Engineer: The target is a TetR-like C-terminal domain-containing protein from Paenibacillus.

Target sequence: MNRQTFYYHFQDIYDLLGWIYITEALGAIQNNKSYATWQQGLLIILEYVESNKALCMNTCRSLGKEHLEMFLNQVLFELLSNVINEVSDSRAISEKDKTFIVQFYSHAFAGTLLDWIEDGMKTPCEAIVNHIIRLMDGRFMDAVERFKN

Starting minibinder: SEDDEPLSPEEEKIVAELVATYVKLIPKEELPEMRERHLKVIRNSGMSPEMKALPAALIARGFTIAIERANQ

Here is the predicted structure of the unmutated complex.
């Protein structure tokens, strides 16, 4: 990606802040993107959103909503890509199928988090993460096994 | 300094939006730390020094104005 082209896309504050928040969040989860640690990575993402609550809720109901959606999708895609890559064998599963699995779960996680934000972040971060963990128990491995050739 | 560089009308609009949003939504006591936090993200990014200059100037100028207005 051409950095100068990215730079020229800063036409409002939400463009610039969106990039800053994505960059900071990706750094924050850097050591928690493995099959063993993704649960902590997810908690870090929710806590990051909660620590910026006033801004996130304002963007969710304003001109900047697409930037919040972009943030959630990009950061969750990074988290889940690392998990799926770790548990998969590239010879056994195609890159297209890995991307499909990651994209499917990224949308599900992002939609769940966006609803949580729109409802005022009333549910504690740990409770949301625990529900997602219960749903996902064994699912990453199952998904990869279903798409193996 | 980077704060002395003239901003385009579009860049001034970005600064004005930052000021309006952050004065309204962020406790004034948090604005100085937030300014440094955002500048640190830009500084530590993989962008070239030339690519960092404008984002850094917008953040630095916007937060300086926001802090001043929050104290009025």

Analyst: All the structures and outcomes here are model predictions, untested by experiment.

Engineer: The first trial is L25F/V41I. Binder L25, in helix 1, rests on target L55 and N58, while V41, in helix 2, meets target I20, T23 and E24. What happens?

Analyst: The prediction is about level, so the starting design remains the template. F25 touches only target N58, and I41 keeps valine's partners. The pair of larger hydrophobic residues seems tolerated without adding anything.

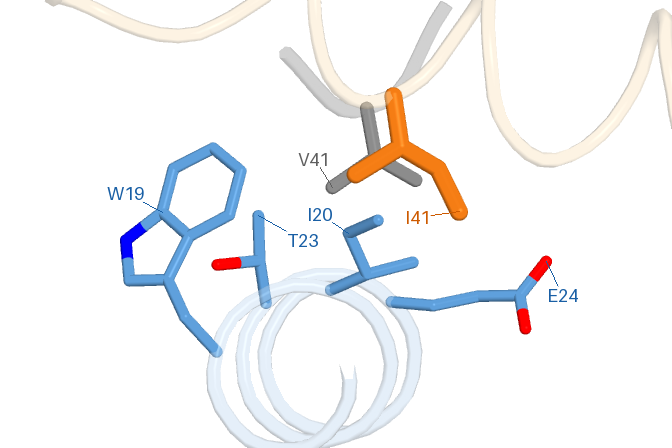
V41I beside target W19, I20, T23 and E24, with the old side chain gray, the new one orange and target residues blue. These views use one predicted model apiece and draw its polar contacts as dashes; the text goes by what most predictions agree on, which may be fewer bonds.

Engineer: What about E5Y, at a loop position with no consistent target contact?

Analyst: It is predicted to bind more tightly and becomes the template. Y5 lies against target R3. An aromatic ring offers arginine a broad surface, which may give the loop a foothold.

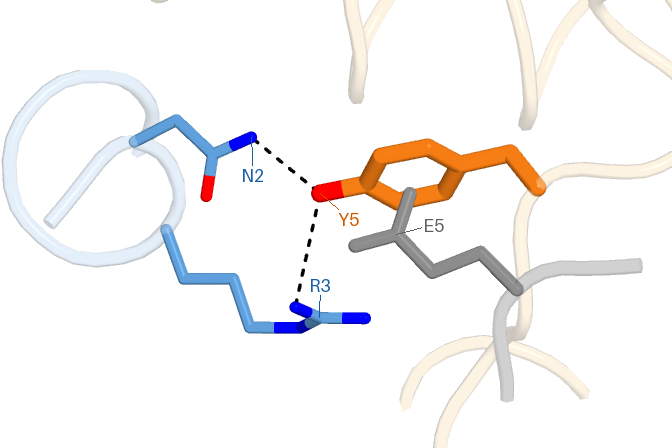
E5Y near target N2 and R3, with the old binder overlaid on the new pose.

Engineer: In L18Y/T21Y/V41L, helix 1 residue L18 starts against target I13 and L17, T21 hydrogen-bonds to target Y14, and V41 touches target I20, T23 and E24. How does it fare?

Analyst: It scores far below the template. Y18 keeps leucine's partners, binder Y21 packs against target Y14 without the hydrogen bond, and L41 loses target T23. Two added rings may crowd helix 1, but no single mutation can be blamed.

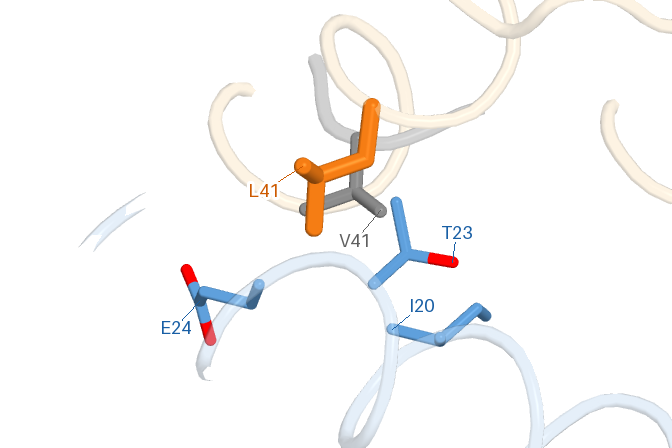
V41L with target I20, T23 and E24.

Engineer: Y5F removes the hydroxyl from the loop tyrosine lying against target R3. Does that matter?

Analyst: The predicted effect is neutral, and Y5 stays. F5 also meets target R3, suggesting that the ring matters more than the hydroxyl.

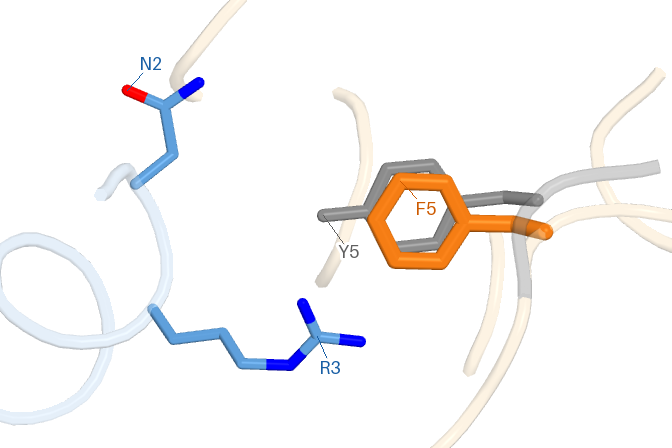
Y5F with target N2 and R3.

Engineer: How about L7G/I14F/L18M? Loop residue L7 only grazes target R3. In helix 1, I14 touches target I13, and L18 touches target I13 and L17.

Analyst: It scores about the same, leaving the template unchanged. F14 spreads across target F6, D12, I13 and L16, while M18 loses target L17 and G7 has no lasting contact. Gains and losses may cancel, though this trial cannot separate them.

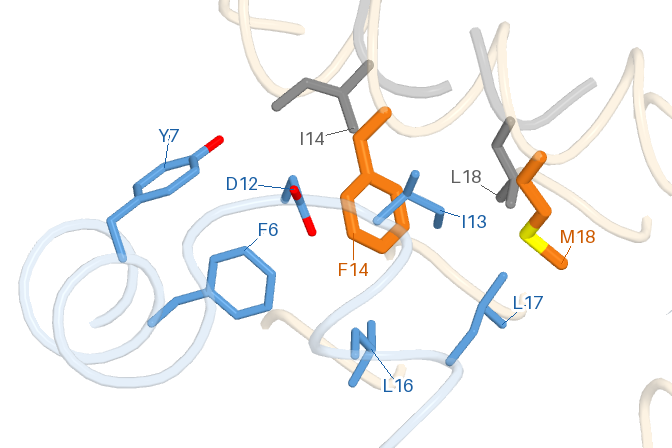
I14F and L18M among target F6, Y7, D12, I13, L16 and L17.

Engineer: L54K/I59W changes helix 3, where L54 sits against target R3 and F6, and I59 against target L16 and I20. What follows?

Analyst: The pair is predicted to destabilize the complex and is dropped. W59 adds target L17, but K54 makes no stable contact, and binder Y5, P6 and E11 lose contacts with target R3. Losing leucine's packing, accommodating a bulky tryptophan, or both could be responsible.

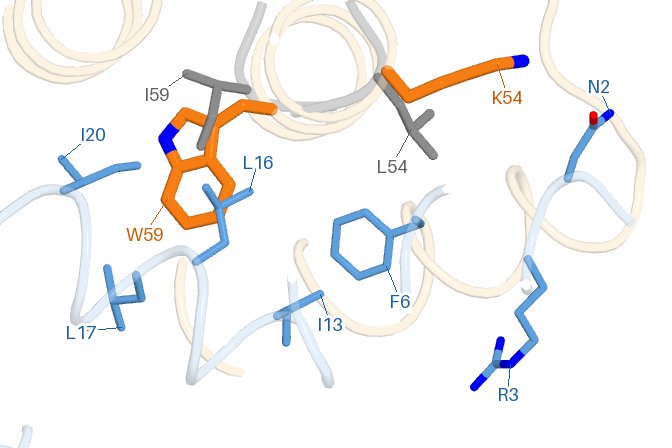
I59W and L54K with target R3, F6, L16, L17 and I20.

Engineer: Next is E11R/R37S/E50K. E11 in helix 1 forms a salt bridge with target R3. R37 in helix 2 forms one with target E24 and hydrogen-bonds to target N52. E50 in helix 3 just brushes target N2.

Analyst: This comes out far behind in the prediction. The binder cannot be placed reliably, so its new contacts are unknown. Both salt bridges lose their binder partner, and R11 might repel target R3, but the individual costs are unresolved.

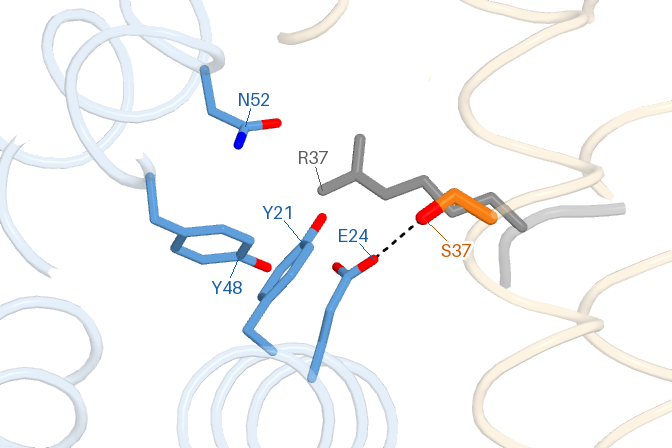
R37S with target Y21, E24, Y48 and N52.

Engineer: And E17Y/P55L? E17 in helix 1 touches and hydrogen-bonds to target Y14, while P55 in helix 3 contacts target F6 and L16.

Analyst: The predicted effect is positive, and both mutations enter the template. Y17 covers target I13 and Y14, and binder L55 adds target F10 to proline's partners. Leucine may fill that hydrophobic patch better and favor the helix, though tyrosine's packing could also contribute.

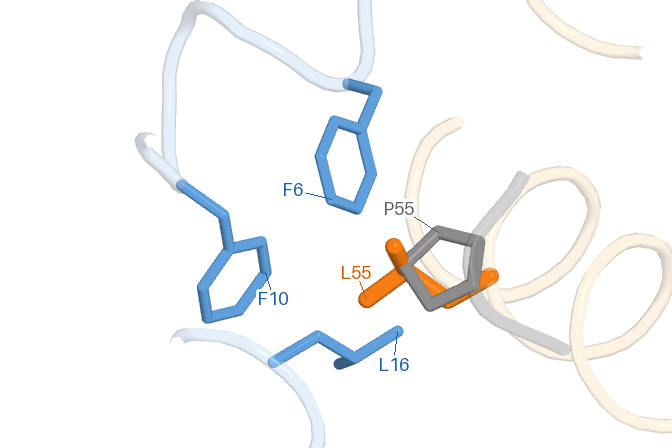
P55L with target F6, F10 and L16.

Engineer: Then comes Y17Q/Y22F/M47F. Y17 touches target I13 and Y14. Y22, also in helix 1, meets target Y14, L17 and Y21, hydrogen-bonding to Y21 and, through backbone, to Y14. Loop residue M47 lies on target F10 and W19.

Analyst: This scores above the template and replaces it. F47 reaches target H9 as well as F10 and W19. Q17 keeps only target I13, F22 keeps only target L17, and binder H38 now hydrogen-bonds to target Y21. A ring settling among aromatic neighbors could explain the gain, but the three mutations share the credit.

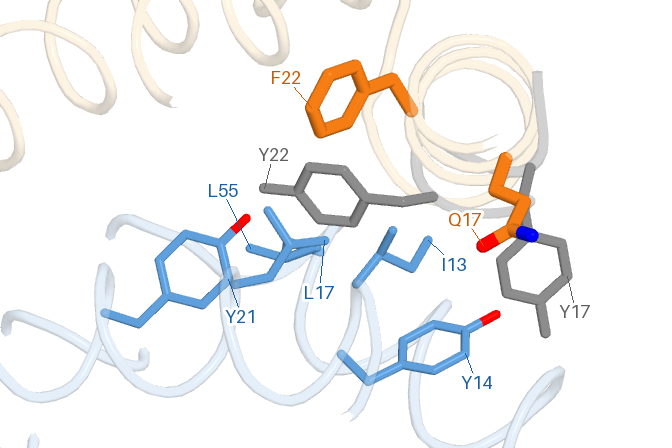
Y22F and Y17Q with target I13, Y14, L17, Y21 and L55.

Engineer: What does F47E do, replacing the loop ring that meets target H9, F10 and W19?

Analyst: It is predicted to bind far more weakly, so F47 stays. E47 retains only target W19. This single mutation shows the position matters: glutamate probably covers the aromatic patch poorly and pays a price for shedding water there.

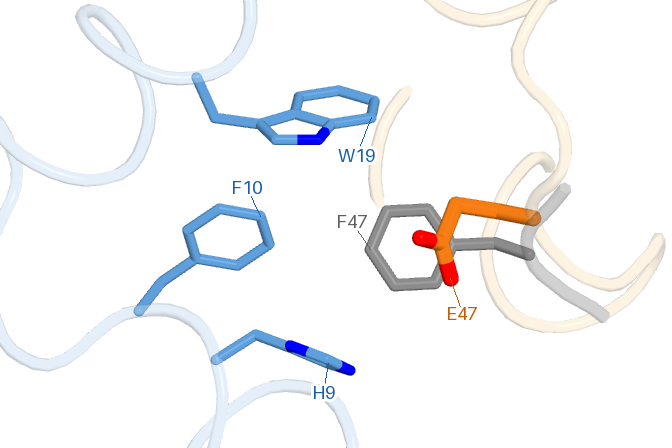
F47E with target H9, F10 and W19.

Engineer: And L25S? This helix 1 leucine touches target L55 and N58, with a backbone hydrogen bond to N58.

Analyst: The predicted effect is negative, and leucine is kept. S25 hydrogen-bonds to target N58 and still touches target L55, adding a bond between their backbones. Those polar contacts apparently cannot replace leucine's nonpolar bulk.

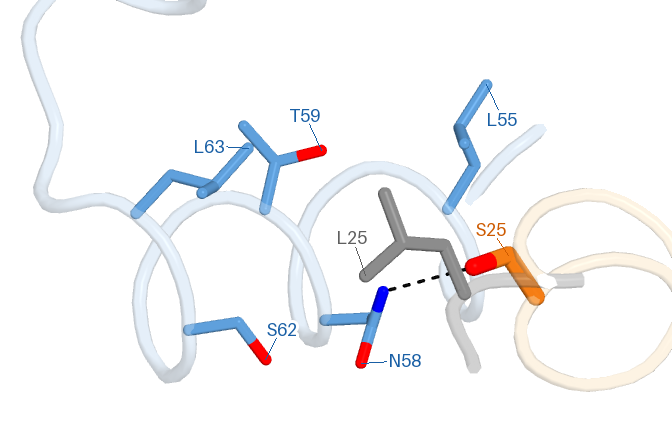
L25S with target L55, N58, T59, S62 and L63.

Engineer: I59L alters the helix 3 residue resting on target L16 and I20. What is the result?

Analyst: The prediction hardly moves, so I59 remains. Leucine meets the same two residues, suggesting that either branching pattern suits this hydrophobic surface.

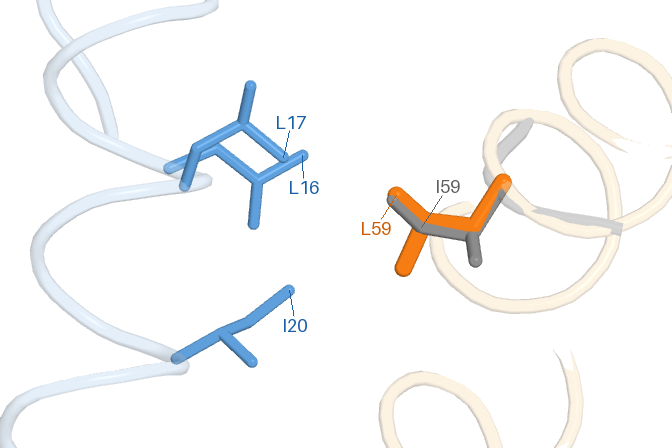
I59L with target L16, L17 and I20.

Engineer: What about L25I, again at the leucine against target L55 and N58?

Analyst: It scores level with the template and is not adopted. I25 preserves those contacts and the backbone hydrogen bond, and also reaches target L63. Taken with serine, this suggests that hydrophobic bulk matters more here than exact shape.

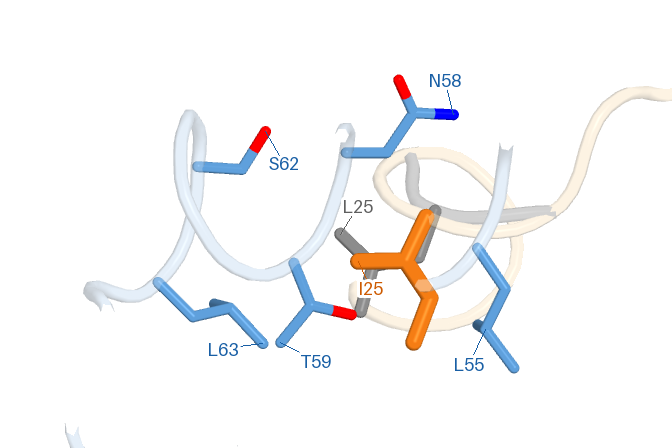
L25I with target L55, N58, T59, S62 and L63.

Engineer: K24H replaces a helix 1 lysine that leans on target S62. How does it compare?

Analyst: Predicted binding is essentially unchanged, and K24 stays. H24 keeps the contact and adds a hydrogen bond to target S62, which may merely replace one with water.

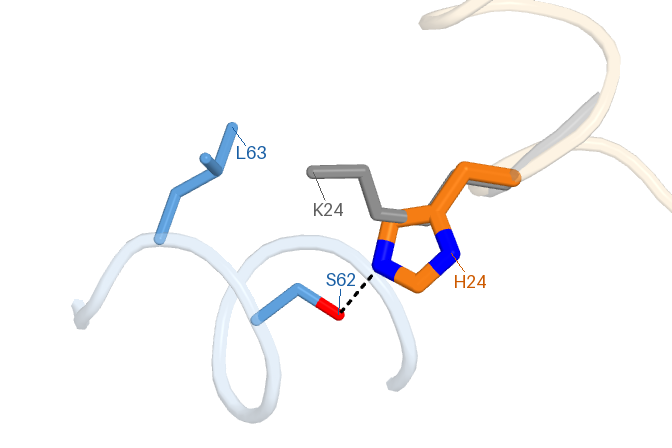
K24H with target S62 and L63.

Engineer: And Q17A, shortening the helix 1 glutamine that touches target I13?

Analyst: It comes out about even in the prediction, so the template keeps Q17. Alanine still reaches target I13, implying that glutamine's amide contributes little.

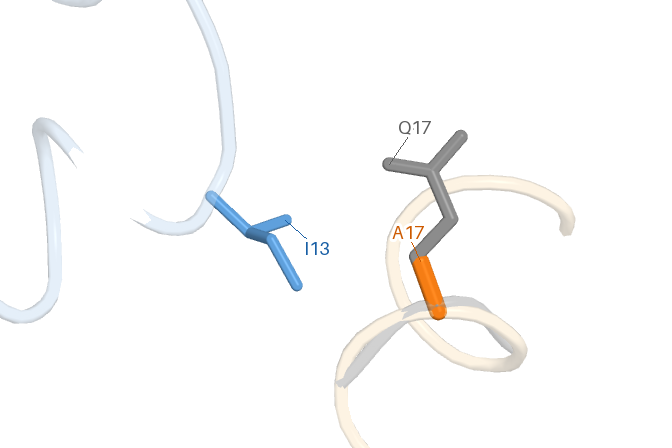
Q17A with target I13.

Engineer: G46D changes a loop glycine with no persistent target contact. What happens?

Analyst: No real change is predicted, and glycine remains. D46 finds no lasting partner either. Binder P6 gains a backbone hydrogen bond and E11 a salt bridge, both with target R3, but the contacts do not explain why these bring no benefit.

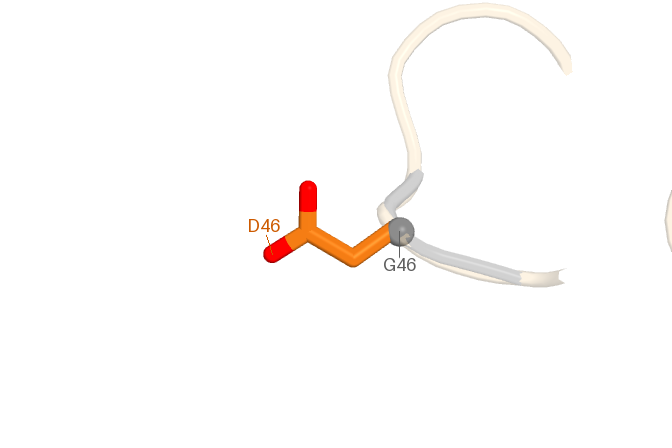
G46D, with no target residue near enough to be drawn.

Engineer: Which design is best overall?

Analyst: The template established by Y17Q/Y22F/M47F. Relative to the start it carries E5Y/E17Q/Y22F/M47F/P55L. It scores far above that design, and its interface is predicted with confidence.

Final sequence: SEDDYPLSPEEEKIVAQLVATFVKLIPKEELPEMRERHLKVIRNSGFSPEMKALLAALIARGFTIAIERANQ

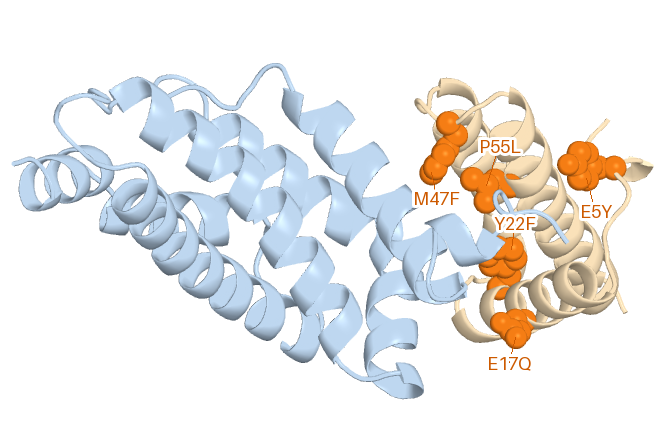
The final complex, with the target pale blue, the binder pale orange and side chains that differ from the start as orange spheres.

Engineer: What does this target want from a binder?

Analyst: The predictions favor a broad hydrophobic face with a few polar anchors. The clearest case is binder position 47, where phenylalanine on target H9, F10 and W19 does far better than glutamate. Position 25 favors a sizeable nonpolar residue, such as leucine or isoleucine, against target L55 and N58. Either also suits position 59, against target L16 and I20.

Binder L55 covers target F6, F10 and L16, and F22 meets target L17, although both arrived alongside other mutations. Binder I14, L18 and V41 extend the nonpolar face. The polar anchors include binder R37, paired with target E24 and N52, and H38, bonded to target Y21. An aromatic residue is favored over glutamate at position 5, though its contact with target R3 is not among those of the final interface. Positions 17, 24 and 46 tolerate some variation.

The predictions argue against an acidic residue at 47 or a small polar one at 25. They also disfavor three combinations: enlarging 18, 21 and 41 together, pairing lysine at 54 with tryptophan at 59, and reversing or removing the charges at 11, 37 and 50. An extra contact or hydrogen bond does not by itself ensure tighter predicted binding.